# Substitutions in an antibody Fv against a GIY-YIG domain-containing protein

The target is a bacterial GIY-YIG domain-containing protein.

Target sequence: MFYIYALSSINRNYIYVGMTENIDNRVARHQSGREKTTRPYRPFKLIFTEVLDVERSEAREREKYWKSGIGKEKLRLIRDKK

Starting Fv, with heavy (H:) and light (L:) chains each numbered sequentially: VH: QVQLQESGPGLVKPSETLSLTCTVSGFSVSSYNLHWVRQAPGKGLEWLGVIKPSGSTNYNTPFTSRLTISVDTSKNQFSLKLSSVTAADTAVYYCARSDQRAFDHWGQGTLVTVSS VL: EIVLTQSPDFQSVTPKEKVTITCRASQSLQLLLHWYQQKPDQSPKLLIKHVYQSESGIPSRFSGSGSGTDFTLTINSLEAEDAATYYCQQGRSKPFTFGQGTKLEIK

A model of the two together, with the target as the first chain:
Amino acid sequence: MFYIYALSSINRNYIYVGMTENIDNRVARHQSGREKTTRPYRPFKLIFTEVLDVERSEAREREKYWKSGIGKEKLRLIRDKK
Amino acid sequence: QVQLQESGPGLVKPSETLSLTCTVSGFSVSSYNLHWVRQAPGKGLEWLGVIKPSGSTNYNTPFTSRLTISVDTSKNQFSLKLSSVTAADTAVYYCARSDQRAFDHWGQGTLVTVSS
Amino acid sequence: EIVLTQSPDFQSVTPKEKVTITCRASQSLQLLLHWYQQKPDQSPKLLIKHVYQSESGIPSRFSGSGSGTDFTLTINSLEAEDAATYYCQQGRSKPFTFGQGTKLEIK
Repeated sequence: MFYIYALSSINRNYIYVGMTENIDNRVARHQSGREKTTRPYRPFKLIFTEVLDVERSEAREREKYWKSGIGKEKLRLIRDKK
Repeated sequence: QVQLQESGPGLVKPSETLSLTCTVSGFSVSSYNLHWVRQAPGKGLEWLGVIKPSGSTNYNTPFTSRLTISVDTSKNQFSLKLSSVTAADTAVYYCARSDQRAFDHWGQGTLVTVSS
Repeated sequence: EIVLTQSPDFQSVTPKEKVTITCRASQSLQLLLHWYQQKPDQSPKLLIKHVYQSESGIPSRFSGSGSGTDFTLTINSLEAEDAATYYCQQGRSKPFTFGQGTKLEIK
């Protein structure tokens, strides 16, 4: 079982998409600065999760979708809701 | 547009088999995980089991020997059979759809009473 | 199996007040905690999935928070139509389980 997730920077116009089997640990790593790529954009809000009961390769394809231009546009709409 | 509707007898005798059908519209039974959940009068919700698009099933532990969930794709329906019923099986029975492990749509529920 | 314990079992509340309902899990849920509202003689209605994701058409006064094993449903300004029983449900592992319910009544 895999989670596809999106983090929105609170202070910057930045959305990070990732995949993990342990969502609590992975979100904590991003927030604490233990993920080098996202460290400069802290703090984050978790704006999206999708749970997949599939093989890793299929979950990677879904992650690629959400990382794409079309996927990121949908995530910006979710972020900007309200 | 998404609707689920339970149907079946409201009264079942002890030791007999409880049999319910859920008729679905607005989506295909072959596309979602489909569940039965029940609620004894004045009590909480109890998950009974699931059938997946693959035809694979999982049942809650107390029901593994008595419960059968099946699907009829041609009628866009799925069903519940619970054998050897007792008064403890008296409840409102709901069919429900899940997405991402949450029950996003429910039927209206049907009361089944187990009594002599 | 994962046990969910809600608190309180029952609460009588004045309109416009803030209400909090807690759900504690016997194991980590990895965000797979959901909230339902059930009015008398009705089926449950999904309010919030994955801890904080409100379903379409749910009033903004409903919000969810928490992680791991401790979760909260908040109603920021209670309205009369919010009188109902509220359930948490875990989707982390089968069998899926529900909390025992929290009944809210209007004073």

All structures and effects described here are computed predictions, untested by experiment.

## H:p.Gln100Val and L:p.Tyr52His

With the starting Fv as the template, H:p.Gln100Val in CDR-H3 plus L:p.Tyr52His in CDR-L2 is predicted to weaken binding. H:Gln100 rests against target Glu50 and hydrogen-bonds to the backbone of target Val51, whereas valine offers only nonpolar contact with target Met1 and Val51. The histidine gives up the tyrosine's contact with target Leu46, and L:His50 and L:Gln53 lose their hydrogen bonds to target Thr49. Either substitution could be responsible, and neither is kept.

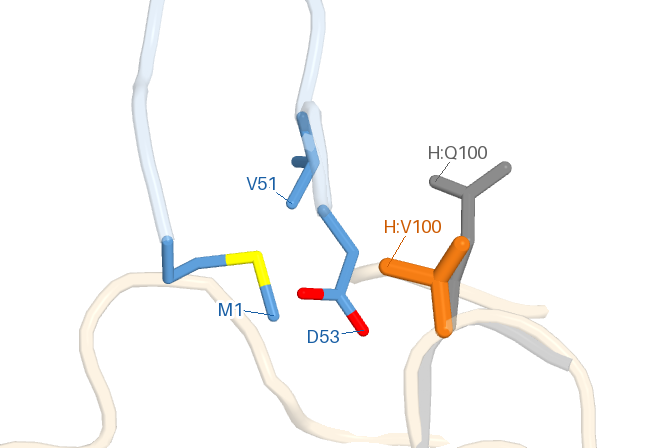
H:p.Gln100Val, with the old binder laid onto the new pose, the old side chain gray, the new one orange and target Met1, Val51 and Asp53 blue. Here and below, any dashes link polar atoms that lie close in one sampled model; the text goes by what most predictions agree on, which may be fewer bonds.

## L:p.Ser28Thr and L:p.Leu32Gly

Pairing L:p.Ser28Thr with L:p.Leu32Gly in CDR-L1 is predicted to diminish binding sharply. In the template, L:Ser28 hydrogen-bonds to target Asp24, and L:Leu32 nestles against target Met1, Tyr3 and Val51. Neither replacement holds a lasting contact, and the pose shifts. Glycine probably leaves a hydrophobic patch uncovered, although its effect cannot be separated from the threonine's.

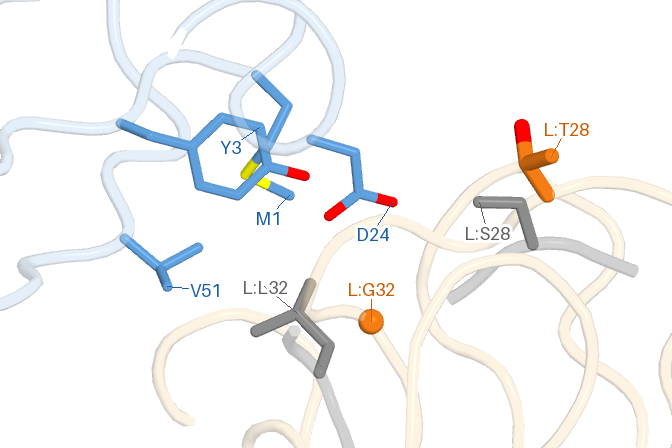
L:p.Leu32Gly and L:p.Ser28Thr with target Met1, Tyr3, Asp24 and Val51.

## H:p.Arg101Ser and L:p.Arg92Leu

This mutant combines H:p.Arg101Ser in CDR-H3 with L:p.Arg92Leu in CDR-L3, a change predicted to weaken binding greatly. H:Arg101 lies against target Met1 and forms a salt bridge with target Asp53, while L:Arg92 only grazes that methionine. The mutant cannot be placed reliably on the target, so its contacts are unknown. Serine's lack of charge and reach is one plausible cause.

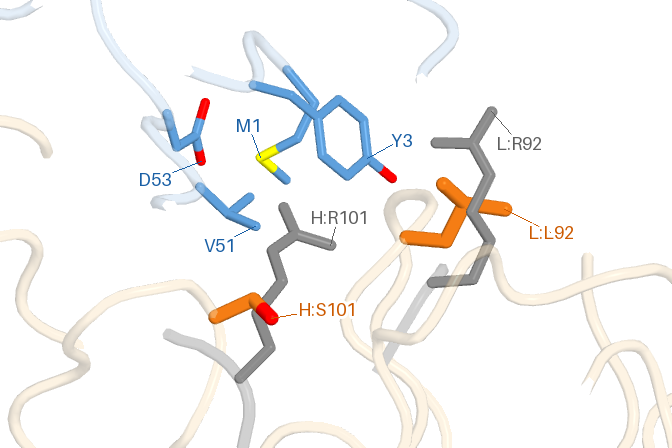
H:p.Arg101Ser and L:p.Arg92Leu with target Met1, Tyr3, Val51 and Asp53.

## L:p.Lys94Tyr and L:p.Phe96Trp

Together, L:p.Lys94Tyr and L:p.Phe96Trp in CDR-L3 are predicted to strengthen binding. Neither position touches the target consistently before or after, so the contacts do not explain the gain. The larger aromatic side chains might help support the neighboring loops. Both enter the template.

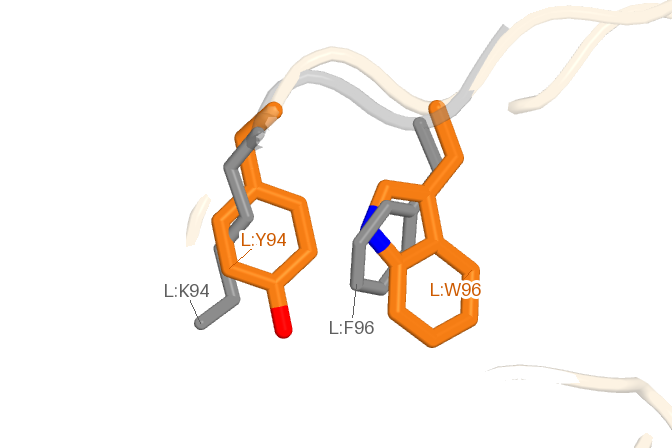
The side chains exchanged in L:p.Lys94Tyr and L:p.Phe96Trp.

## L:p.Leu29Asp and L:p.Leu31Thr

In CDR-L1, L:p.Leu29Asp with L:p.Leu31Thr is predicted to diminish binding substantially. The contacts change little: L:Asp29 skims target Tyr3 and L:Thr31 meets target Ile23, as the leucines do. Elsewhere, L:Gln30 stops leaning on target Asn22, and L:Gln53 gains contact with target Phe48. These shifts hardly account for so large a loss, though polar replacements for two leucines may unsettle the loop. The template stands.

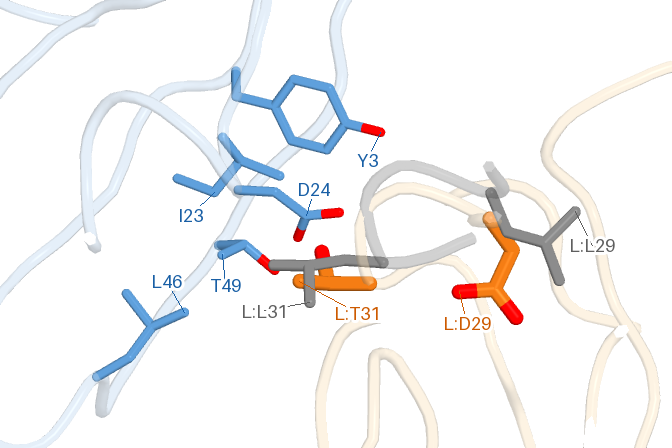
L:p.Leu31Thr and L:p.Leu29Asp with target Tyr3, Ile23, Asp24, Leu46 and Thr49.

## L:p.Gln53Thr

On its own, L:p.Gln53Thr in CDR-L2 is predicted to weaken binding. The glutamine hydrogen-bonds to target Thr49, including its backbone, while the new threonine scarcely reaches it. A short side chain that branches next to the main chain seems poorly suited to this position, and the glutamine stays.

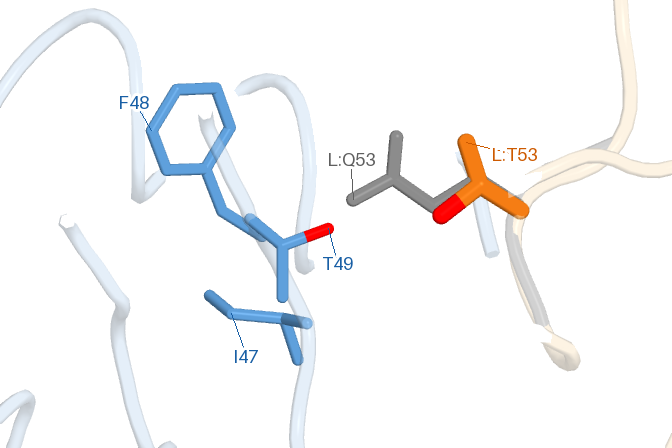
L:p.Gln53Thr beside target Ile47, Phe48 and Thr49.

## L:p.Val51Gly

The CDR-L2 substitution L:p.Val51Gly is predicted to boost binding. Neither residue makes a stable target contact, but the neighbors rearrange. L:Tyr52 now lies against target Phe48 and hydrogen-bonds to its backbone. L:His50 trades a hydrogen bond to target Thr49 for packing, and L:Gln53 also loses a bond to that residue. Glycine allows backbone angles that valine resists, which may let the loop settle along the target strand. This mutant becomes the template.

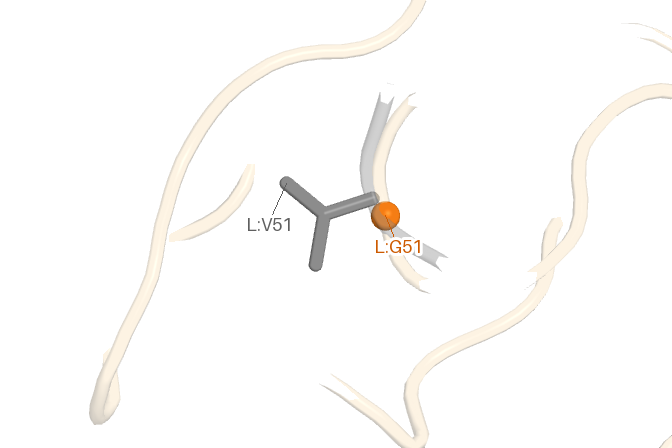
The site of L:p.Val51Gly in close-up.

## L:p.Leu32Phe

Introducing L:p.Leu32Phe into CDR-L1 is predicted to weaken binding severely. Leucine fits against target Met1, Tyr3 and Val51, but with phenylalanine no dependable pose emerges. Both are hydrophobic, so the likely problem is shape: the larger, rigid ring may not fit the space. The template keeps its leucine.

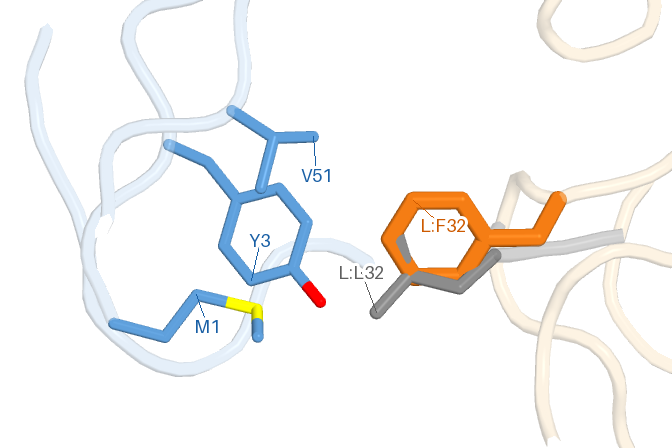
L:p.Leu32Phe with target Met1, Tyr3 and Val51.

## L:p.Gln30Thr and L:p.Tyr52Thr

Two threonines, from L:p.Gln30Thr in CDR-L1 and L:p.Tyr52Thr in CDR-L2, are predicted to diminish binding greatly. L:Gln30 hydrogen-bonds to target Asn22 and the backbone of target Ile23 and Asp24, while its own backbone bonds to target Tyr3. Its replacement bonds only to that tyrosine.

L:Tyr52 covers the target strand from Leu46 to Thr49, where L:Thr52 finds no lasting hold. L:His50 and L:Gln53 regain hydrogen bonds to target Thr49, apparently too little to offset the shortened side chains.

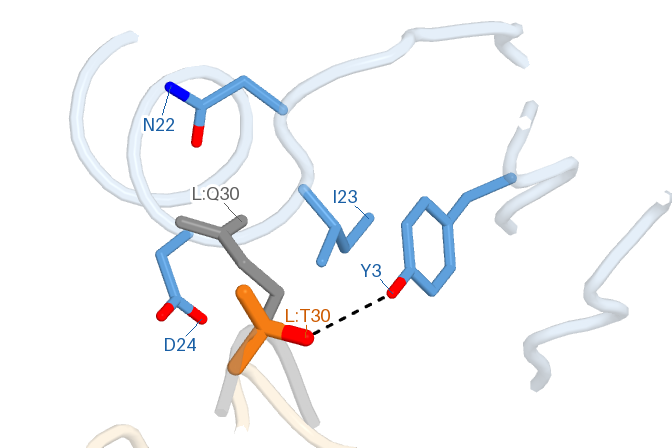
L:p.Gln30Thr with target Tyr3, Asn22, Ile23 and Asp24.

## L:p.Gln53Leu

L:p.Gln53Leu in CDR-L2 is predicted to leave binding essentially unchanged. The glutamine sits against target Phe48 and Thr49 and bonds to the latter's backbone, whereas leucine only brushes target Ile47 and Thr49. Hydrogen bonding here therefore looks dispensable in this template. The contacts do not explain why leucine is tolerated and threonine is not; side-chain shape or the intervening change to L:Gly51 could matter. The leucine is not adopted.

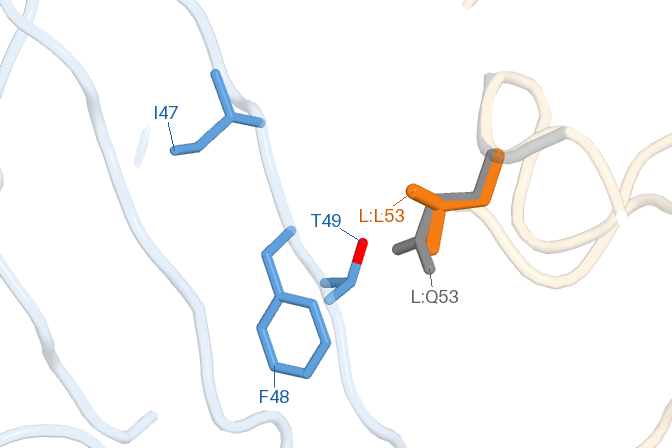
L:p.Gln53Leu beside target Ile47, Phe48 and Thr49.

## L:p.Leu31His and L:p.Tyr52Trp

Combining L:p.Leu31His in CDR-L1 with L:p.Tyr52Trp in CDR-L2 is predicted to weaken binding sharply. L:His31 exchanges hydrophobic contact with target Ile23 for a hydrogen bond to target Asp24. L:Trp52 still covers target Leu46 to Phe48, but loses target Thr49 and the tyrosine's hydrogen bonds. L:His50 and L:Gln53 gain bonds to that threonine, though L:His50 loses its backbone bond and packing there. Poorer packing at either site could explain the result.

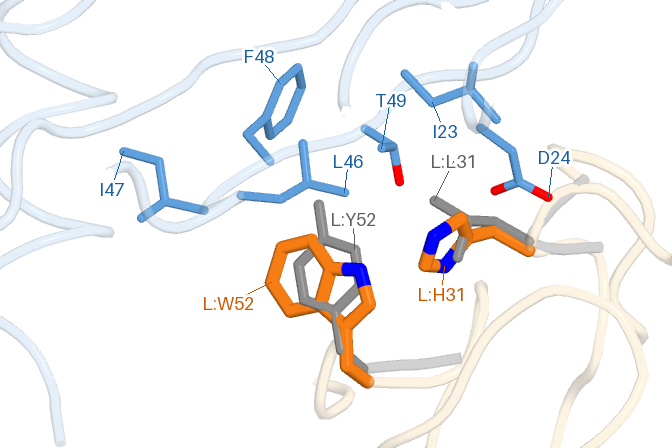
L:p.Tyr52Trp and L:p.Leu31His with target Ile23, Asp24 and Leu46 to Thr49.

## L:p.Leu31Arg and L:p.Tyr52Ser

At the same positions, L:p.Leu31Arg and L:p.Tyr52Ser are predicted to diminish binding greatly. The arginine lies against target Ile23 and Leu46 and forms a salt bridge with target Asp24. However, the serine loses hold of the strand, and L:Gln30 loses hydrogen bonds to target Tyr3, Asn22 and Asp24. A new salt bridge apparently cannot repay these losses, and the template is unchanged.

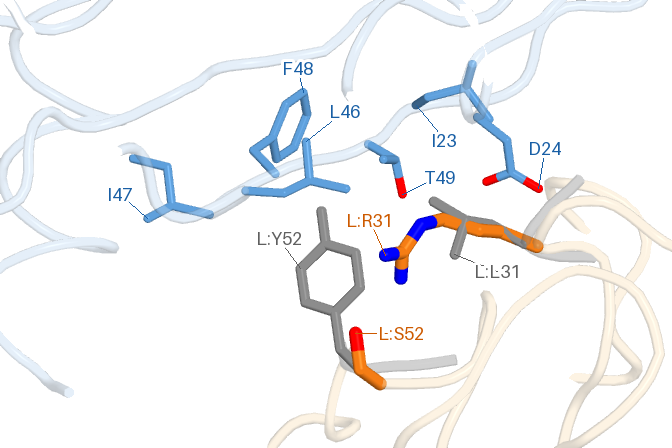
L:p.Leu31Arg and L:p.Tyr52Ser with target Ile23, Asp24 and Leu46 to Thr49.

## L:p.Tyr52Phe and L:p.Gln53Met

The adjacent CDR-L2 substitutions L:p.Tyr52Phe and L:p.Gln53Met are predicted to strengthen binding. L:Phe52 preserves the ring's contact with target Leu46, Ile47, Phe48 and Thr49, and L:Met53 rests on the last two. Both positions give up their hydrogen bonds, while L:His50 swaps packing against target Thr49 for a hydrogen bond. Nonpolar side chains may suit this largely hydrophobic stretch because they cost less to remove from water. The pair joins the template.

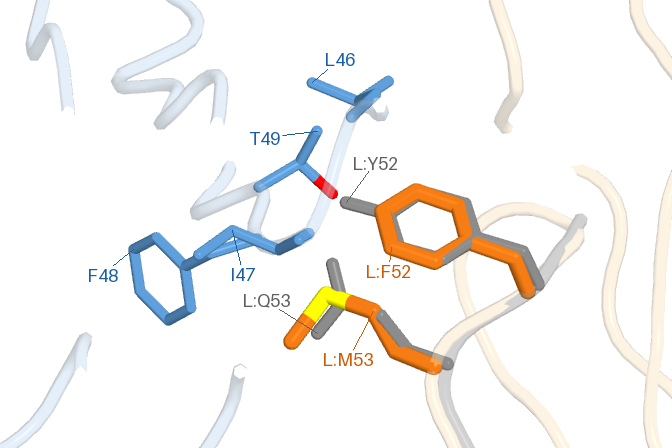
L:p.Tyr52Phe and L:p.Gln53Met with target Leu46, Ile47, Phe48 and Thr49.

## H:p.Arg101Gln and L:p.Leu32Ile

Making H:p.Arg101Gln in CDR-H3 alongside L:p.Leu32Ile in CDR-L1 is predicted to weaken binding severely. H:Gln101 touches target Val51 but lacks the salt bridge to target Asp53. L:Ile32 keeps target Tyr3 but loses target Val51, and neither new residue holds target Met1. The missing charge and the altered branching may both contribute, and the pair is set aside.

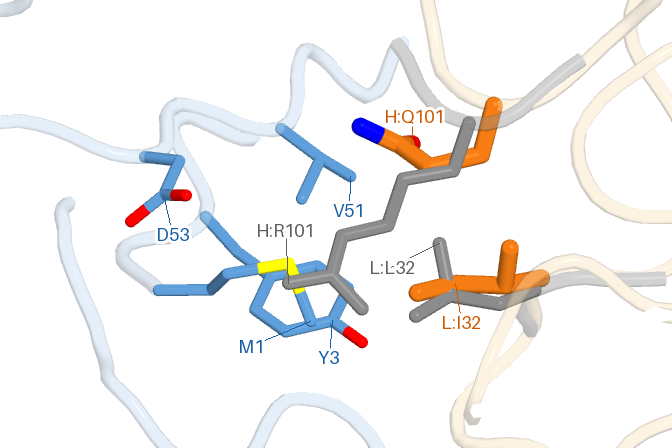
L:p.Leu32Ile and H:p.Arg101Gln with target Met1, Tyr3, Val51 and Asp53.

## H:p.Leu34Asn and L:p.Met53Gln

H:p.Leu34Asn in CDR-H1, with the reversion L:p.Met53Gln in CDR-L2, is predicted to leave binding about the same. The heavy-chain position has no persistent target contact either way. L:Gln53 keeps contact with target Phe48 and hydrogen-bonds to target Thr49, while L:His50 loses its bond to that threonine's backbone. These changes may roughly cancel, and the template is retained.

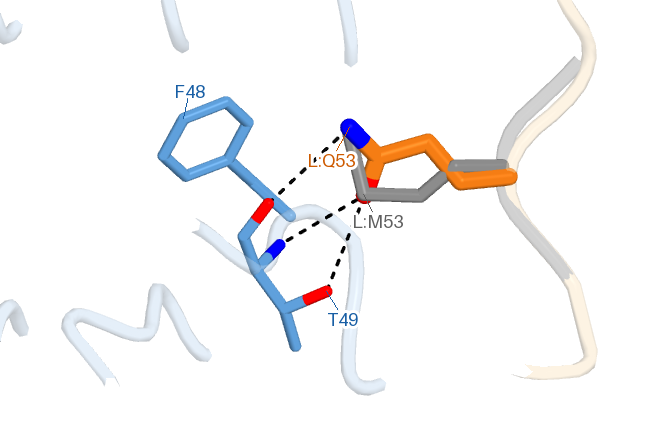
L:p.Met53Gln beside target Phe48 and Thr49.

## The resulting Fv

The best design of the series carries L:p.Val51Gly, L:p.Tyr52Phe, L:p.Gln53Met, L:p.Lys94Tyr and L:p.Phe96Trp. Together they are predicted to strengthen binding greatly over the starting Fv, and the interface is modelled with confidence.

Final sequence: VH: QVQLQESGPGLVKPSETLSLTCTVSGFSVSSYNLHWVRQAPGKGLEWLGVIKPSGSTNYNTPFTSRLTISVDTSKNQFSLKLSSVTAADTAVYYCARSDQRAFDHWGQGTLVTVSS VL: EIVLTQSPDFQSVTPKEKVTITCRASQSLQLLLHWYQQKPDQSPKLLIKHGFMSESGIPSRFSGSGSGTDFTLTINSLEAEDAATYYCQQGRSYPWTFGQGTKLEIK

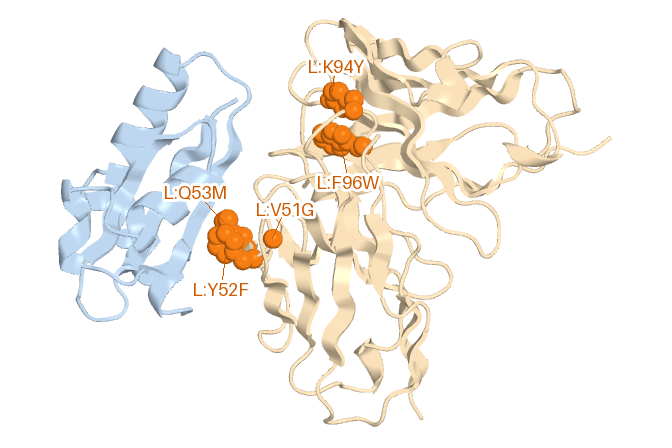
The whole final complex, with the target pale blue, the binder pale orange and the side chains that differ from the start as orange spheres.

## What this target wants from a binder

Along the target strand from Leu46 to Thr49, the predictions favor a six-membered aromatic ring, as in L:Phe52, next to a flexible L:Gly51 and with L:His50 hydrogen-bonding to target Thr49. The site of L:Met53 is more permissive, also accepting glutamine or leucine, though threonine is disfavored. Away from direct contact, L:Tyr94 and L:Trp96 are favored as a pair.

Around target Met1, Tyr3 and Val51, they favor the size and shape of L:Leu32. Nearby, the long, positive H:Arg101 pairs with target Asp53, and the polar H:Gln100 bonds to the backbone of target Val51. At target Asn22 to Asp24, the preferred arrangement is the hydrogen-bonding amide of L:Gln30 beside the hydrophobic L:Leu31.

The predictions argue against enlarging L:Leu32 to phenylalanine. They also disfavor mutants that otherwise replace it, remove the charge of H:Arg101, shorten L:Gln30, make L:Leu29 or L:Leu31 polar, or exchange L:Tyr52 for serine, threonine, histidine or tryptophan. Those warnings come from paired substitutions, so the cost of each alone remains uncertain.